# Shaping a helical minibinder to the ribonuclease P protein

A binder at this site had to meet two kinds of chemistry at once: exposed phenylalanines and leucines that offered nonpolar packing, and arginines and lysines that would be costly to bury without partners. The target was the ribonuclease P protein component of a Gammaproteobacteria bacterium, and the binder was a helical protein of 93 residues. All structures and binding effects described here were computed, and none was measured.

Target sequence: MTQAEATFGIATAQADARYPRVHRLLKPAEFRYVFDSAVRSGDRAFTLLVRSTDQGYPRLGMAIARKKTRTAVGRNRIKRLIRESFRQRRGDLPSIDIVVLLRDGAVHQDNVALRSELDSHWARLIKRFSGL

Starting binder: EEEEEEEEELKEEVKNILEAIGYMLEIAESQIDDLEEAGNKDAKKELKRAKKLKKKYKKAKKYPDNVEVQYKKAESLFLQMAKLLQKLFKLAQ

Computed backbone of the complex, before any changes:
């Protein structure tokens, strides 16, 4: 069974074992609070929903629907690309939850361009949230 | 006037709720895809729930009522979306 990709406050990639409170954001009222307060960072390929947390480390969630990538192979490739990009920068990322949503423009970009866009997002988030 | 400010605040709140519902639908669709890939037998049922909510969401955006009615509809739809996501997250455990 493939583990589901996490959203705000929910477990992310299988290698990340530091989500003991994944269920805290499952109550309906908590979802409204999370989405109302999220900082948005977007471009043609990605939209990032980000909020500050107290947990002490970053968490990644992905919302990559099959219909946005046209194939299951393309979907898994993009999920892997996002995970690898996040893994390389998570040591520098502050205590935030990040949900990455795929935009329609992503299908027109190669892996180098997609990686460059993600790196720009990480740098922006580090700058915006590091003084917390 | 004060009544106009309250109406504009309500309009902005409705906008934010509907935007949040849109993101929740995208997350739900991705989670359902993951459940289908994992062979979870409940994925088909939850897909039907998601499609029904998506139709309500699209209708609410396209044919807005007065702001008070729209707010009540958006709030109800948000709660239904949150319950769907809660179920999907539990199924992924």
């Amino acid at each position: 069974m493939t583990q589901a990709e996490a959203t705000f406050g929910i477990a992310t990639a299988q290698a990340d074992a530091r989500y003991p409170r994944v269920h805290r954001l499952l109550k309906p009222a908590e979802f409204r609070y999370v989405f109302d307060s999220a900082v948005r960072s977007g471009d043609r390929a990605f939209t990032l929903l980000v909020r500050s947390t107290d947990q002490g480390y970053p968490r990644l969630g992905m919302a990559i629907a099959r219909k946005k990538t046209r194939t299951a192979v393309g979907r898994n490739r993009i999920k892997r690309l996002i995970r690898e990009s996040f893994r390389q920068r998570r040591g520098d990322l502050p205590s935030i939850d990040i949900v990455v949503l795929l935009r329609d423009g992503a299908v027109h970009q190669d892996n180098v361009a997609l990686r460059s866009e993600l790196d720009s997002h990480w740098a922006r988030l580090i700058k915006r949230f590091s003084g917390l | 006037e004060e009544e106009e400010e309250e109406e504009e605040e309500l309009k902005e709140e409705v906008k934010n709720i509907l935007e949040a519902i849109g993101y929740m639908l995208e997350i739900a669709e991705s989670q359902i895809d993951d459940l289908e890939e994992a062979g979870n037998k409940d994925a088909k049922k939850e897909l039907k729930r998601a499609k029904k909510l998506k139709k309500k969401y699209k209708k609410a955006k396209k044919y807005p009522d007065n702001v008070e009615v729209q707010y009540k509809k958006a709030e109800s739809l948000f709660l239904q979306m949150a319950k769907l996501l809660q179920k999907l997250f539990k199924l992924a455990q």

In the starting model, binder helix 1 ran from the target's R32 and F35 to a basic patch formed by R66, K67, R75 and K79. Helix 3 lay against the target's P28 and F31. Each variant was made from the best design so far and compared with it.

## The basic patch and its surroundings

In the model, D34S+F89R appeared to leave the binder far worse at binding the target. Binder D34 had formed salt bridges with target R75 and K79, while F89, on helix 3, had packed against target T7, I10 and F31. The variant had no reliable pose. Removing an acid and adding a base plausibly suited this positive surface poorly, but neither mutation could be blamed alone.

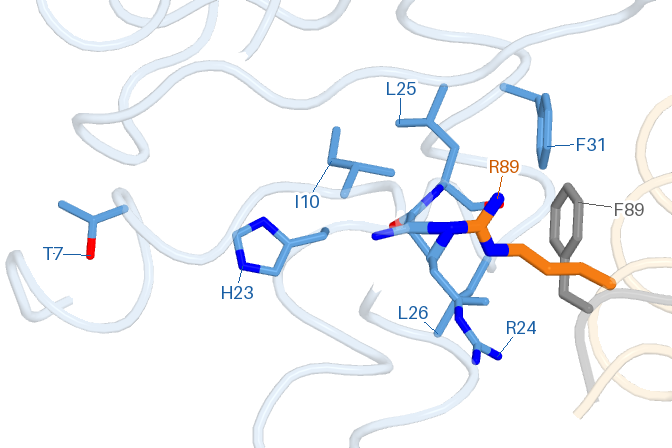
F89R near target I10, L25 and F31, with the old side chain gray, the new one orange and target residues blue. The close-ups each come from a single predicted structure, whose polar contacts are dashed; the text counts only contacts that most of the models share.

The E37R variant was predicted to lose a great deal of affinity. Binder E37 had paired with target R75, and with arginine there the complex could not be placed with confidence. Repulsion from the basic patch was the likely cause.

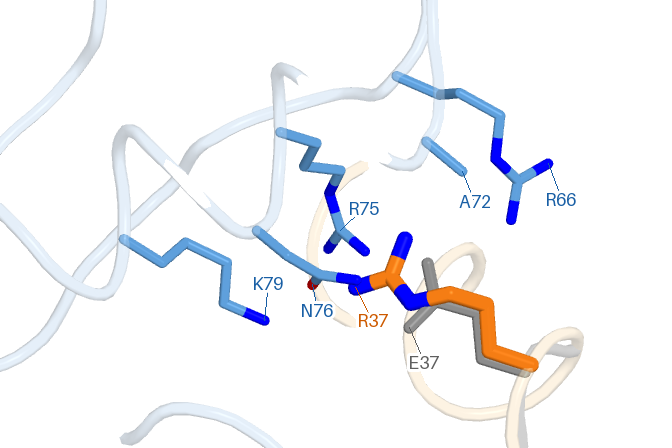
E37R, laid onto the earlier design's pose, near target R66, R75 and K79.

Predicted binding with E37N worsened. The asparagine hydrogen-bonded to target R66, but the R75 salt bridge disappeared, as did a backbone hydrogen bond from binder D33 to R66. Acid, amide and base had ranked in that order, suggesting that negative charge mattered here.

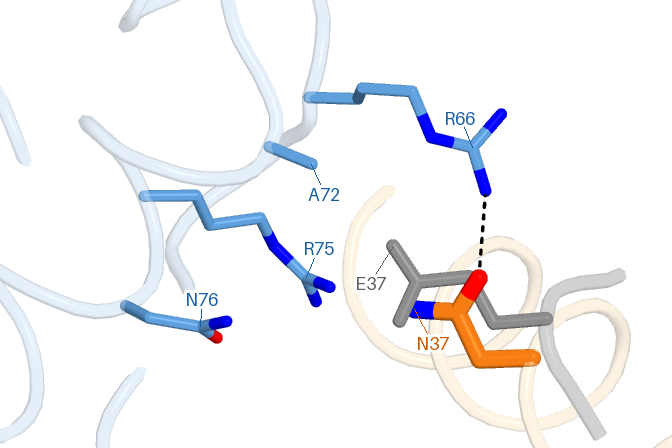
E37N beside target R66 and R75.

Our calculations indicated that E29L+E75Q disfavored complex formation. Binder E29 and E75 had formed salt bridges with target K67 and R32, respectively; the leucine only grazed target A65, and the glutamine found no steady partner. The pose shifted, and binder Y23, D33 and A82 also lost contacts. Either mutation, or both, could have been responsible.

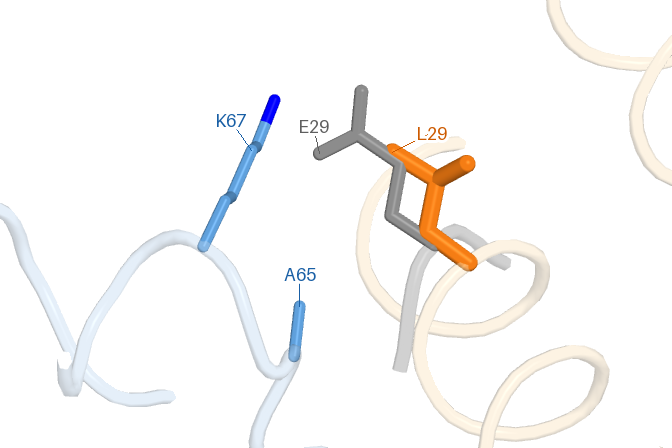
E29L beside target A65 and K67.

## Helix 3 and the target's P28 region

Swapping in E75D+A82L was expected to make a weaker binder. The shorter acid no longer held target R32, and the leucine merely brushed target L26, where alanine had fitted against P28 and F31. Binder Y23 gained packing on target L101. Too little reach at 75 and too much bulk at 82 were both plausible, but were not tested separately.

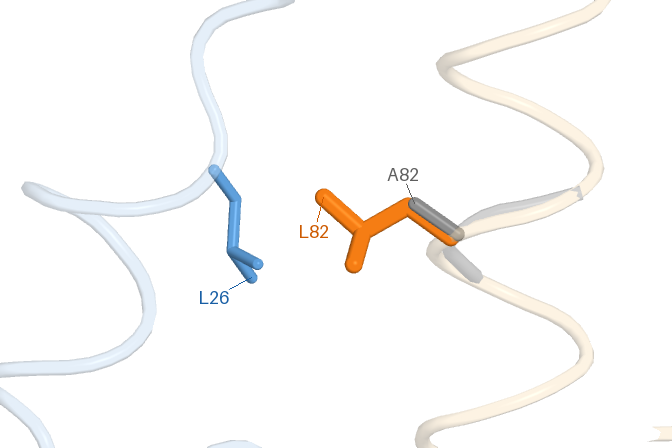
A82L near target L26, with the old binder laid onto the new pose.

In the model, F78R appeared to leave binding about the same. Binder F78 had packed on target F31 and R32, whereas arginine made no lasting contact. The pose moved, binder E13 and I17 let go of R32, and D33 lost its backbone bond to R66. The contacts did not explain this tolerance, and the starting design remained the best so far.

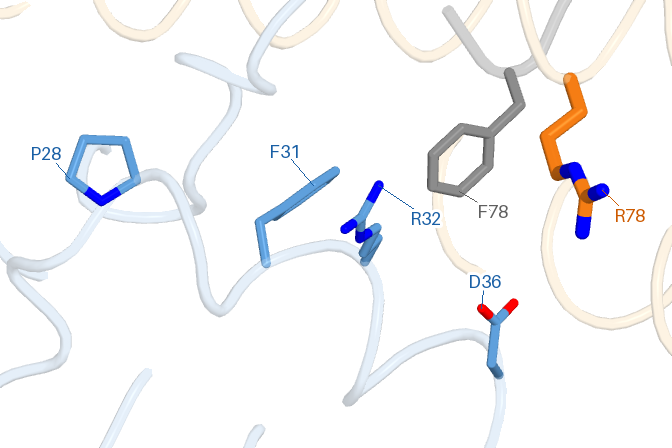
F78R near target P28, F31 and R32.

The Q86H variant was predicted to gain affinity. Histidine kept the glutamine's hydrogen bond to the backbone of target L26, but packed on P28 instead of L26. Binder I27, K83 and F89 gained packing on target I10, P28 and G9, respectively, while Y23 left F35. A ring able to hydrogen-bond and lie against proline probably suited this spot, and Q86H was carried forward.

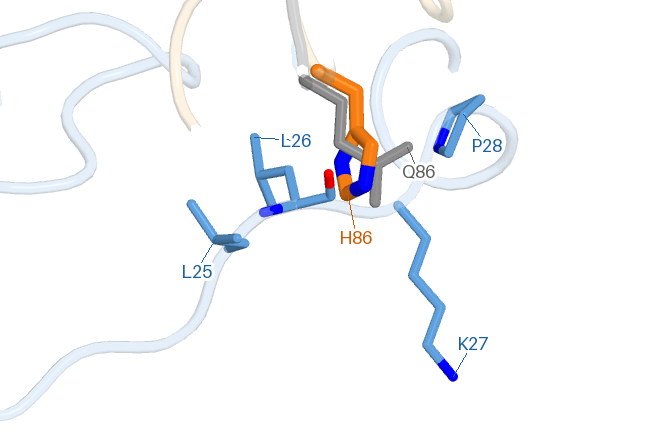
Q86H beside target L26 and P28.

Predicted binding with F89Q improved. Binder F89 had by then been resting on target G9, I10 and L25. Glutamine gave up I10 but kept G9 and L25, and added a hydrogen bond to the L26 backbone; binder Q31 also bonded to the G9 backbone. Exposed backbone along these loops seemed to reward a polar partner, and F89Q joined the best design so far.

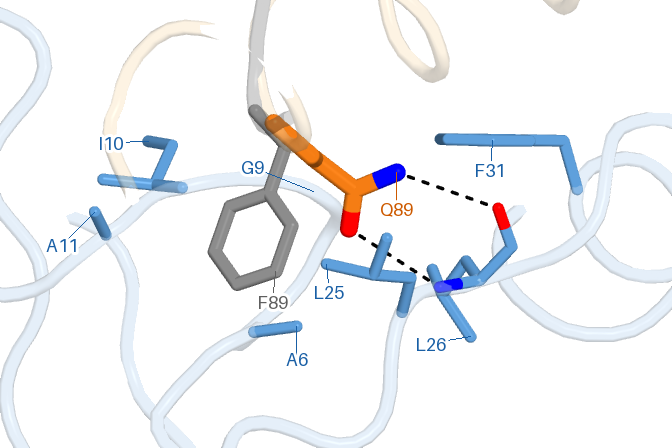
F89Q among target G9, I10, L25 and L26.

Our calculations indicated that K83M was neutral toward complex formation, and it was not kept. Both side chains packed on target P28, suggesting that the lysine's hydrocarbon stem already supplied what methionine offered.

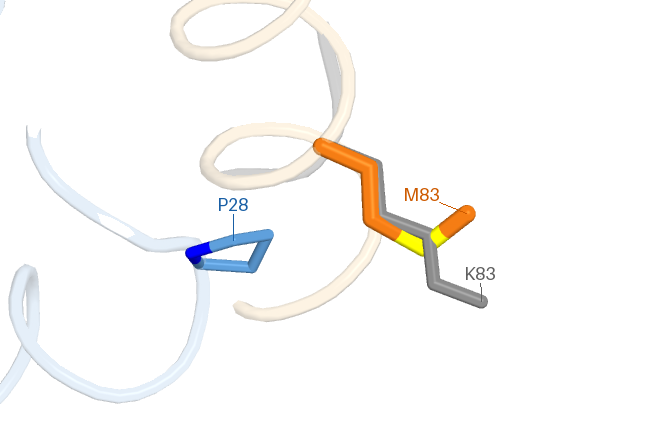
K83M beside target P28.

Swapping in E75N was expected to give an equally good binder, so glutamate stayed. A hydrogen bond to target R32 replaced the salt bridge, and binder H86 lost a contact with target L25. Charge at position 75 therefore seemed dispensable, at least in this design.

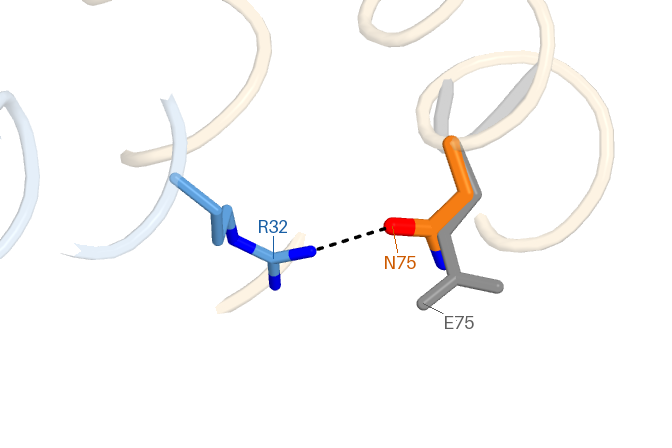
E75N beside target R32.

## Helix 1 along the target's F35 face

In the model, A20N+E36D appeared to leave the binder better at binding the target. Asparagine retained the alanine's packing on target F35 and added a hydrogen bond to R40. The shortened acid at binder position 36 kept its salt bridge with target R66, and binder N16 gained a hydrogen bond to the target's own D36. The added polar contacts may have helped, although neither mutation was tested alone. Both were carried forward.

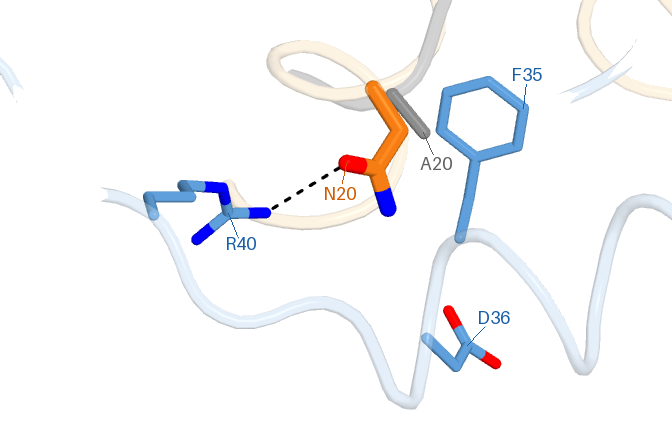
A20N near target F35, D36 and R40.

The I27Y variant was predicted to lose much of its affinity. Binder I27 had nestled among target I10, F35 and A63; tyrosine kept only A63 and reached toward V99. Binder N16 lost its bond to target D36, and Q89 lost its packing on G9. The large, hydroxyl-bearing ring probably fitted this nonpolar space poorly.

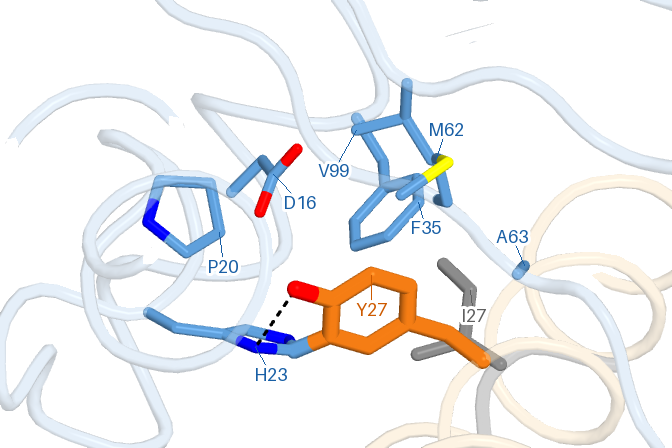
I27Y near target F35, A63 and V99.

Predicted binding with I17T held steady, and the mutation was not retained. Threonine hydrogen-bonded to target R32, where isoleucine had packed against it; arginine, with its hydrocarbon stem and polar tip, can accept either. Binder N16 again lost its bond to target D36, so that bond did not seem essential.

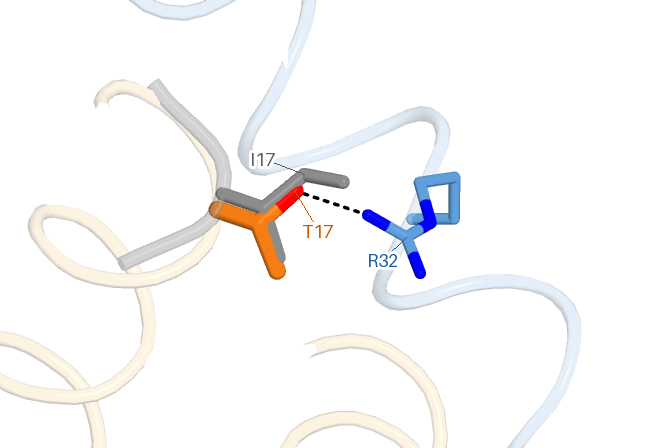
I17T beside target R32.

## The margins of the interface

Our calculations indicated that L79M neither favored nor disfavored the complex. Binder L79, on helix 3, had no steady target contact, while methionine reached P28. The extra packing apparently added little, and leucine stayed.

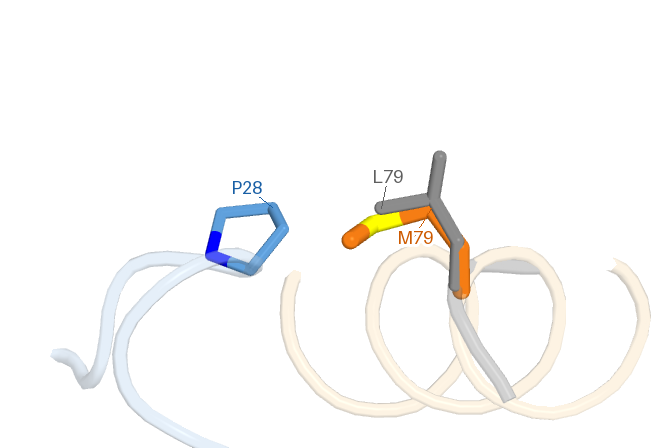
L79M beside target P28.

Swapping in K54E was expected to leave an equally good binder. Binder K54, on helix 2, had sat near the like charge of target K67. Glutamate formed a salt bridge there, and binder E29 gained packing on K67. Exposure to water may have blunted the benefit, but the contacts did not account for the flat result, and the mutation was dropped.

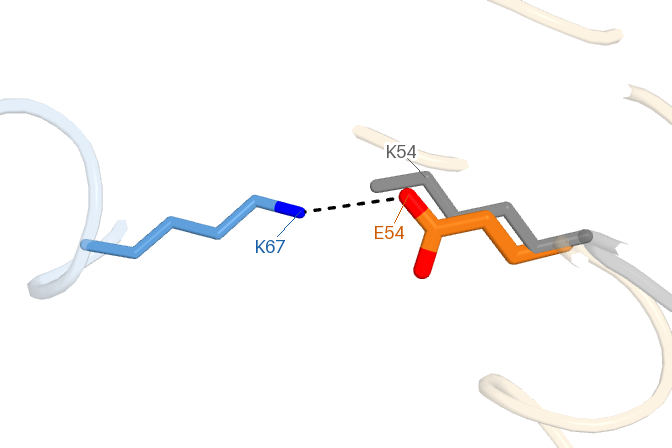
K54E beside target K67.

In the model, K41P appeared to leave the binder no better or worse. Neither side chain at this binder loop position engaged the target steadily, and lysine was retained.

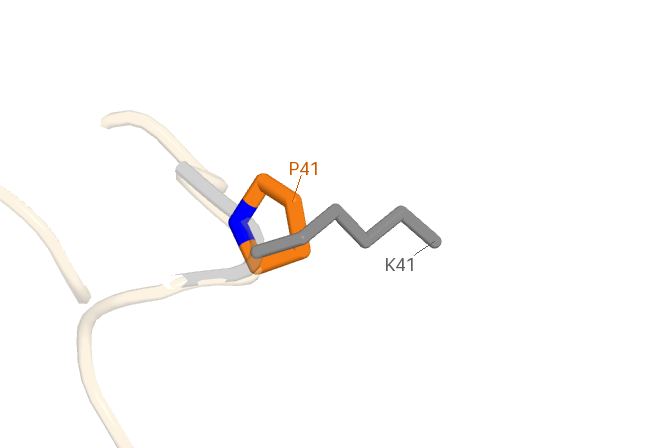
K41P, with no target residue close enough to be drawn.

The K15E+L79M variant was predicted to match the affinity of the best design so far, and was not adopted. Binder position 15, on helix 1, had no steady target partner with either charge, and the methionine only skimmed target P28. This agreed with the result for L79M alone.

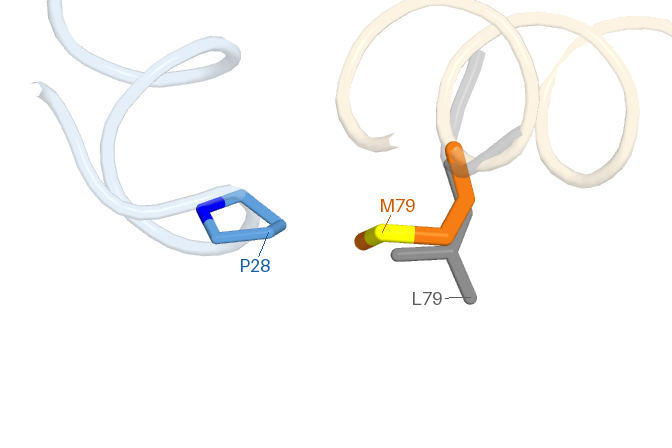
L79M, from the K15E+L79M variant, near target P28.

Predicted binding with E19S was about unchanged, so glutamate stayed. Binder E19 had formed a salt bridge with target R40, which serine scarcely reached. The nearby binder N20 may have been partner enough for that arginine.

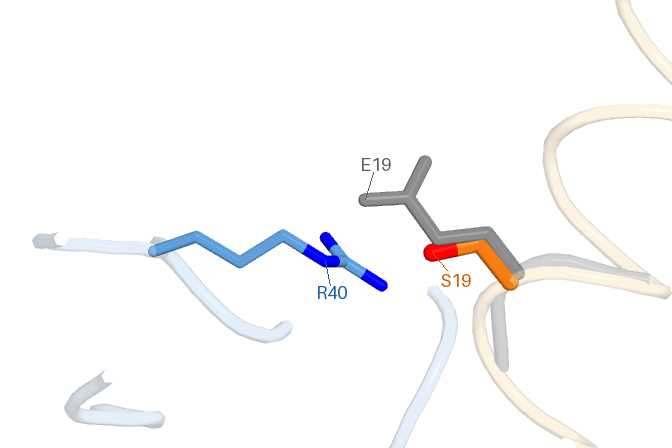
E19S beside target R40.

## What this target wants from a binder

The best design overall carried A20N+E36D+Q86H+F89Q. It had a confidently modelled interface and was predicted to bind far better than the starting design.

Final binder: EEEEEEEEELKEEVKNILENIGYMLEIAESQIDDLDEAGNKDAKKELKRAKKLKKKYKKAKKYPDNVEVQYKKAESLFLQMAKLLHKLQKLAQ

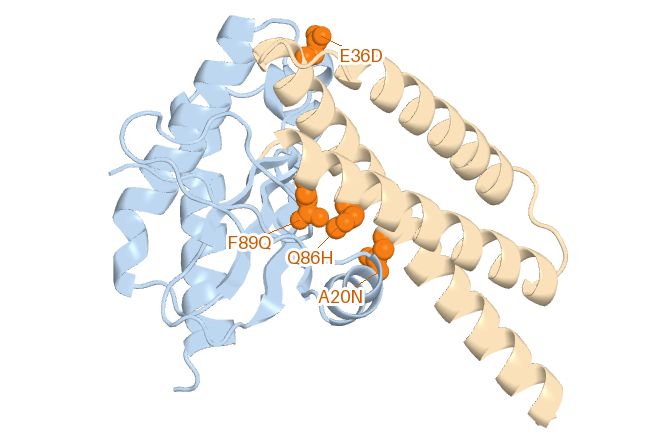
The final complex, with the target pale blue, the binder pale orange and side chains that differ from the start as orange spheres.

The predictions favored acids facing the target's R66, R75 and K79, supplied by binder D33, D34, D36 and E37, with the clearest evidence at 37. In the middle of the interface they favored isoleucine over tyrosine at 27, against target I10, F35 and A63. Binder Y23, M24, A82 and L85 completed the packing on target L49, L101, F31 and F35, although none was varied alone.

Near the target's L26 backbone, the predictions favored side chains that could both pack and hydrogen-bond: histidine at 86 and glutamine at 89. Asparagine at 20 played a similar part at target F35 and R40, with its credit shared with E36D. Binder positions 17, 19, 54, 75, 78, 79 and 83 each tolerated a substitution, so a contact gained or lost there did not guarantee a change in predicted binding. The clearest things to avoid were removing or reversing the charge at 37 and placing a bulky polar ring at 27.